User: How can a nanobody grip a surface where an exposed phenylalanine and a nonpolar stretch of helix lie among charged side chains and open backbone groups? The target is a Grx4-family monothiol glutaredoxin from a Marinimicrobia bacterium.

Target sequence: MVFIKGTKEMPMCGFSATVVNILNMYNLDYEFTNVLEDPNIRLKLSEFSNWPTIPQLFHNGELIGGCDITVELHNSGELKKIFEQ

Starting nanobody: QVKLQESGGGLVQPGESLTLSCAVSVRIDDIDLVGWYRQAPGKQREMVASINRGGLTFYLDSVKGRFTVSRDNTKNTVKLQMNSLKPEDTAIYYCNAAYRDWLDDYDYWGQGTQVTVSS

Model: It has to cover the greasy parts while giving polar groups partners to replace the water they lose. In the starting model, CDR1 and CDR3 surround target F15, CDR2 lies against the helices bearing target I22 and V71, and binder D105 forms a salt bridge with target K5. All structures and binding changes here are computed predictions, unconfirmed by measurement. Numbering runs sequentially along each chain, without an antibody scheme, and mutations are always in the binder.

User: In CDR3, R100 contacts target F15 and T53 and hydrogen-bonds to the target I54 backbone. W102 has no steady partner, while L103 meets target P52 and R42. Which way does binding move with R100Y, W102G and L103A?

Model: Upward: predicted binding improves, and this design becomes the running best. Y100 keeps the arginine's contacts, and G102 grazes target T53. A103, like the leucine, touches target P52 and hydrogen-bonds through its backbone to target R42. An aromatic ring may suit target F15, or the loop may benefit from shedding bulk, but no single mutation can take the credit.

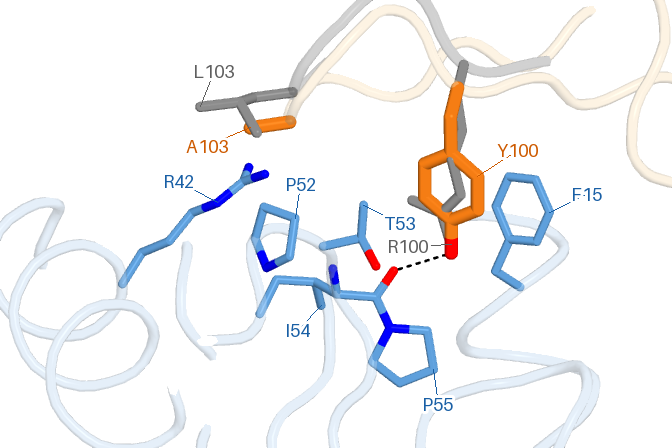
R100Y and L103A near target F15, R42, P52 and T53, with old side chains gray, new ones orange and target residues blue. Only one of the repeated predictions is pictured each time, with dashes for its possible hydrogen bonds; a bond that most other predictions lack is treated as absent in the text.

User: L33 in CDR1 rests against target G14 and F15. If I introduce L33K, does binding go down?

Model: No, it is predicted to hold steady, and the running best keeps L33. K33 touches target F15 and C67 and hydrogen-bonds to target T18 and the G14 backbone. Those bonds may only repay the cost of partly burying a charge.

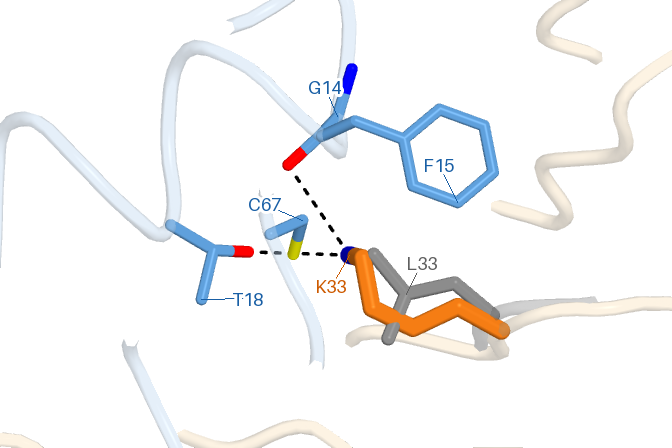
L33K beside target G14, F15, T18 and C67.

User: In CDR2, L56 contacts target D68, V71 and E72, and F58 covers target N21, I22, M25 and H74. What happens with L56H and F58V, plus L33P beside target F15?

Model: Predicted binding decreases sharply, so none is kept. The binder cannot be placed reliably, leaving the new contacts unknown. Proline could distort CDR1, and the other mutations could reduce nonpolar coverage of the helices.

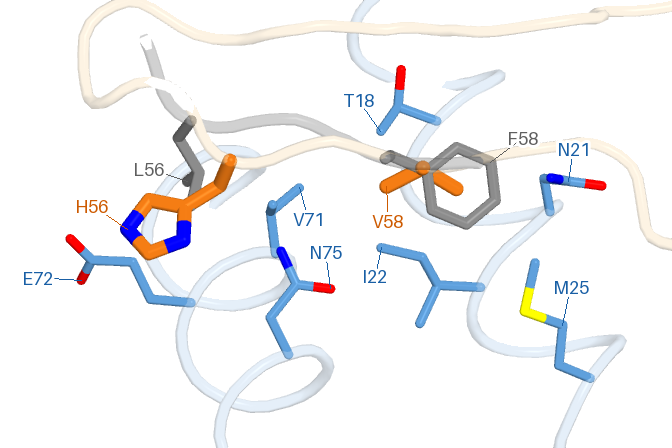
F58V and L56H with target I22, M25, V71 and E72.

User: Y100 lies against target F15 and T53 and bonds to the target I54 backbone. Does Y100D give better affinity than the running best has?

Model: No, far poorer predicted affinity, with no dependable bound arrangement. Y100 stays. Aspartate is probably too short to fill the space that tyrosine or arginine occupies, and it brings a negative charge beside a nonpolar ring.

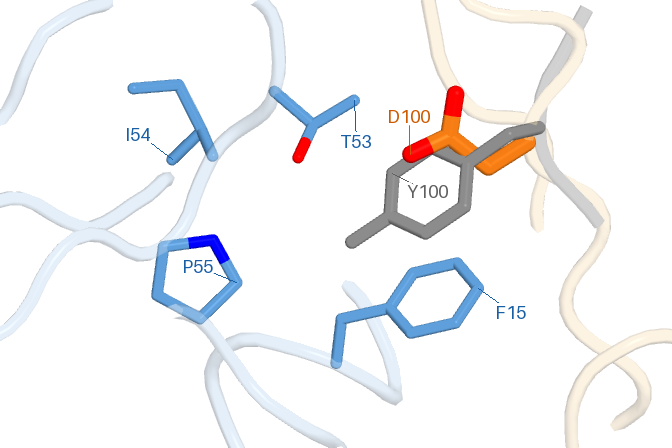
Y100D near target F15, T53, I54 and P55.

User: L33 and CDR3's A98 both touch target F15. How would L33I with A98Q change engagement?

Model: It greatly weakens modelled engagement, and both are dropped. No trustworthy complex emerges. Isoleucine branches next to the backbone and glutamine is much larger than alanine, so either might crowd target F15.

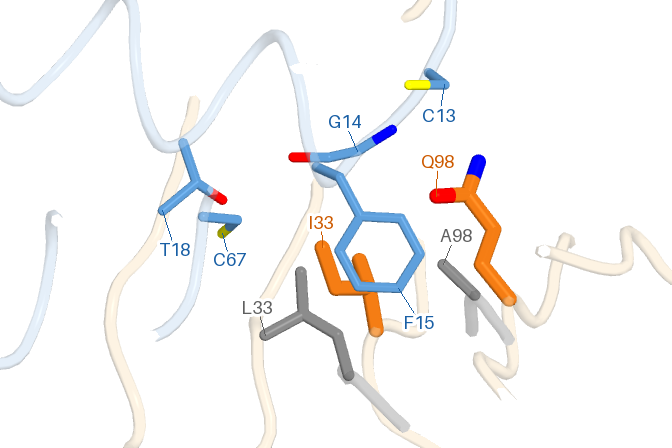
L33I and A98Q around target C13, G14 and F15.

User: Y99 in CDR3 only brushes target F15, while Y100 sits against it. For Y99L with Y100R, what is the direction of any change?

Model: There is no clear predicted change, so the running best stands. L99 still skims target F15, R100 keeps the tyrosine's partners, and binder F58 gains contact with target T18. The mutations could each be neutral, or they could offset one another.

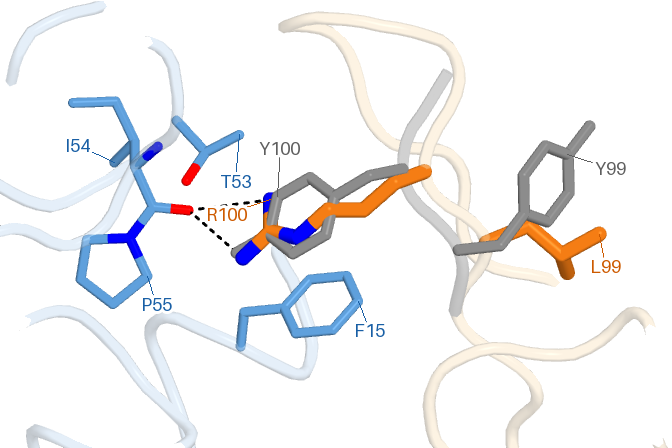
Y99L and Y100R near target F15, T53 and I54.

User: T57 in CDR2 hydrogen-bonds through its backbone to target N75. If I introduce T57V, does binding drop?

Model: No, it holds steady in the prediction, and T57 stays. V57 makes the same bond, though binder F58 loses contact with target H74. A backbone interaction plausibly has little need for threonine's hydroxyl.

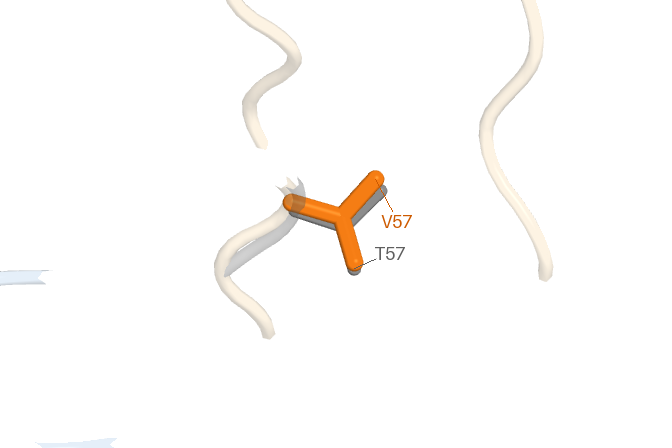
T57V, with no target residue close enough to be drawn.

User: Y59 in CDR2 grazes target M25, A98 touches target F15, and A103 meets target R42 and P52. What happens with Y59R, A98I and A103Q?

Model: Computed binding decreases steeply, with no reliable placement, and the design is set aside. Both designs that enlarge A98 fare badly, suggesting little room beside target F15, although neither isolates that mutation.

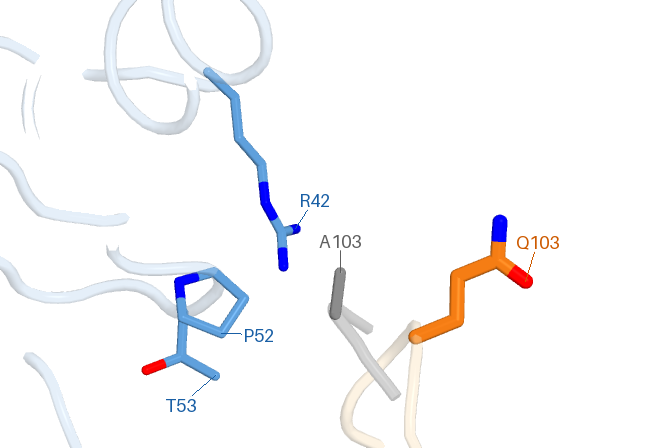
A103Q beside target R42, P52 and T53.

User: L56 lies across target D68, V71 and E72. Does L56M give better affinity than the running best has?

Model: No, about equal predicted affinity, so L56 remains. Methionine reaches the same residues, and either nonpolar chain seems able to cover this patch.

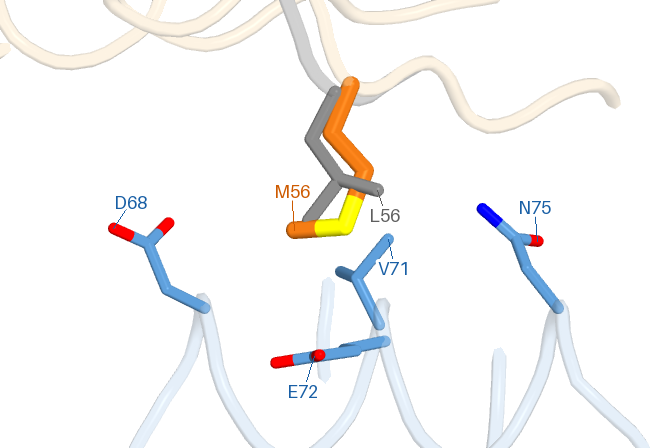
L56M near target D68, V71, E72 and N75.

User: F58 covers target N21, I22, M25 and H74, with Y59 at the edge of target M25. How would F58M with Y59I change engagement?

Model: It strengthens predicted engagement, giving a new running best. M58 lies along target T18, N21, I22 and M25, while I59 stays peripheral. Binder M47, in the framework, gains contact with target G14 and a backbone hydrogen bond to target N21, and binder S50 now bonds to target T18. The pair may let this face settle closer to the helix.

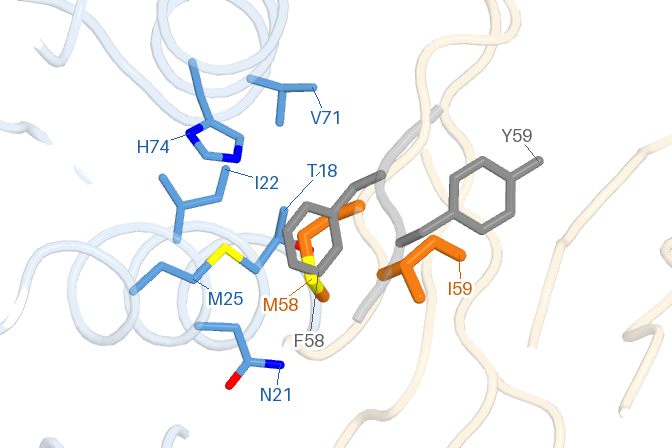
F58M and Y59I with target T18, N21, I22 and M25.

User: I59 skims target M25, Y100 meets target F15, T53 and I54, and A103 meets target R42 and P52. Which way does binding move with I59Y, Y100R and A103L?

Model: Downward: predicted binding deteriorates, and the running best is unchanged. The restored residues keep those partners, and binder Y37 gains contact with target A17, but the new M47 and S50 interactions disappear. Their loss may contribute, and it suggests that M58 alone does not guarantee them.

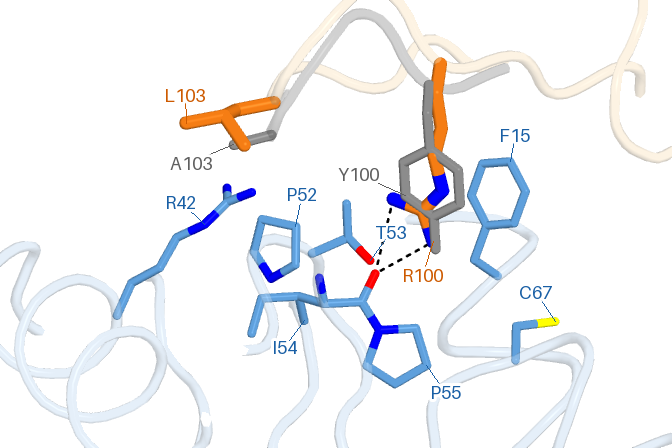
Y100R and A103L near target F15, R42, P52 and T53.

User: If I introduce only Y100R, replacing the ring against target F15 and T53, does binding go down?

Model: Yes, it drops in the prediction, so Y100 stays. Arginine keeps both contacts and the bond to the target I54 backbone, so the partners alone do not explain it. Tyrosine may fit better because it is less flexible and has no charge to bury.

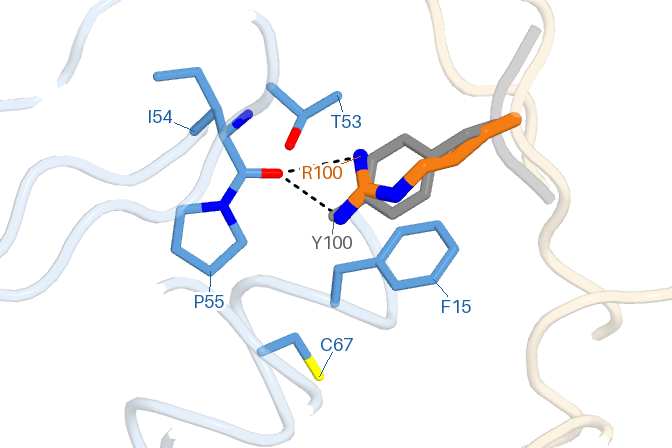
Y100R beside target F15, T53, I54 and C67.

User: Y99 makes only glancing contact with target F15. What happens with Y99L alone?

Model: Predicted binding increases, and L99 joins the running best. Its contact is just as slight, so the cause is unclear, though it could involve the shape of CDR3. This gain may have offset a loss from Y100R when the two were paired earlier.

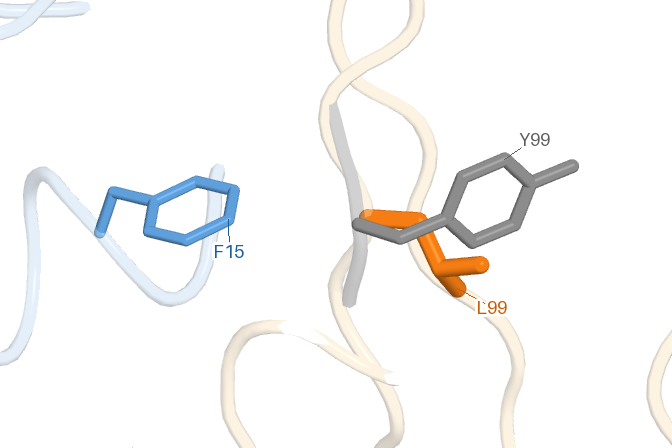
Y99L near target F15.

User: M58 runs along target T18, N21, I22 and M25. Does M58F give better affinity than the running best has?

Model: No, much poorer predicted affinity, and M58 is retained. Phenylalanine touches the same residues, but the hydrogen bonds from binder M47 to target N21 and from binder S50 to target T18 are lost. This single mutation shows that position 58 matters in this design. A rigid ring probably holds its neighbours off the helix, whereas methionine can bend to fit.

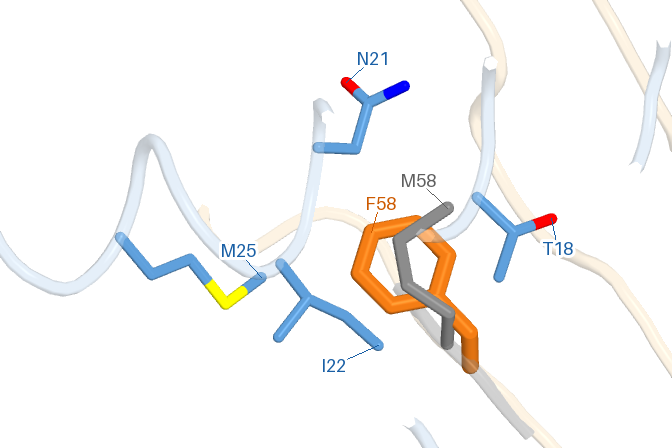
M58F against target T18, N21, I22 and M25.

User: I28 in CDR1 has no lasting contact with the target. How would I28L change engagement?

Model: It leaves modelled engagement essentially unchanged, and I28 stays. Leucine finds no steady partner either, consistent with a mild swap away from the interface.

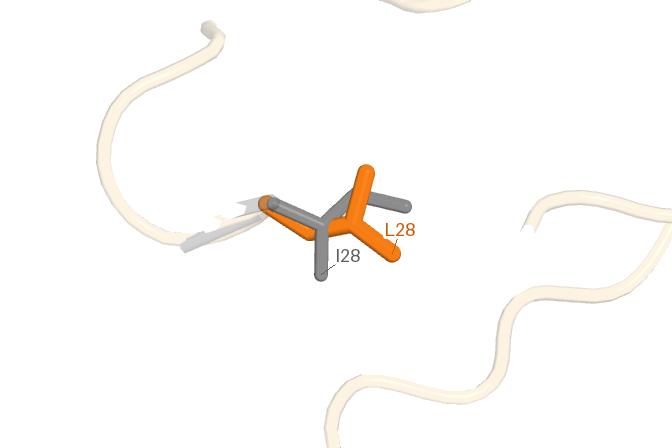
I28L, with no target residue near enough to show.

User: L33 sits against target G14 and F15. For L33V, what is the direction of any change?

Model: Steeply downward: predicted binding deteriorates, no credible bound position emerges, and L33 is kept. Valine may lack reach, or its branch next to the backbone may fit poorly. Branching would also account for the poor design containing isoleucine and the tolerance of long, unbranched lysine.

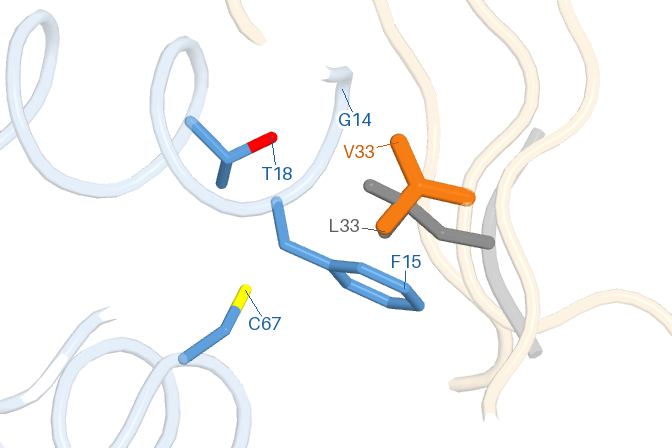
L33V beside target G14, F15, T18 and C67.

User: With L33 against target G14 and F15, and L99 just brushing that ring, does binding go down if I introduce L33M and L99M?

Model: Yes, it is predicted to drop, so neither is kept. M33 retains the leucine's contacts and adds target T18, while M99 remains marginal. The contacts do not explain the loss, and either methionine could be responsible.

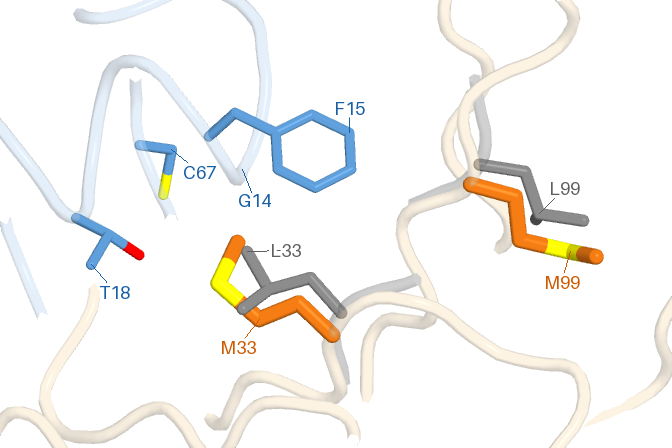
L33M and L99M near target G14, F15 and T18.

User: Which design is best overall, and what does this target want from a binder?

Model: The best carries F58M, Y59I, Y99L, R100Y, W102G and L103A. It is predicted to bind far better than the start, with moderate confidence in the modelled interface.

Final nanobody: QVKLQESGGGLVQPGESLTLSCAVSVRIDDIDLVGWYRQAPGKQREMVASINRGGLTMILDSVKGRFTVSRDNTKNTVKLQMNSLKPEDTAIYYCNAALYDGADDYDYWGQGTQVTVSS

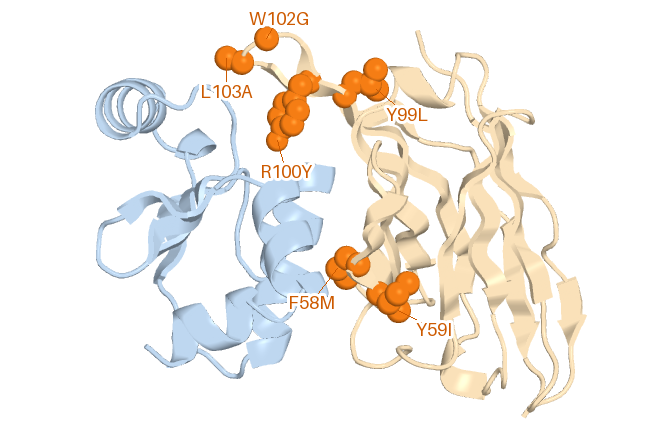
The final complex, with the target pale blue, the binder pale orange and side chains that differ from the start as orange spheres.

Around target F15, the predictions favor leucine at binder position 33, tyrosine at 100 and probably a small residue at 98. Lysine is tolerated at 33, and leucine beats tyrosine at 99 despite scant contact. Along the target helix from T18 to M25, they favor flexible methionine at 58, accompanied by I59, with binder M47 and S50 supplying hydrogen bonds. Leucine or methionine serves at 56.

The best model also retains polar links from binder D105 to target K5 and binder N52 to target D68, both untested by mutation, and from the binder backbone at 57 and 103 to target N75 and R42. The predictions argue against valine at 33, aspartate at 100 and a return to phenylalanine at 58, and more tentatively against isoleucine or proline at 33 and added bulk at 98.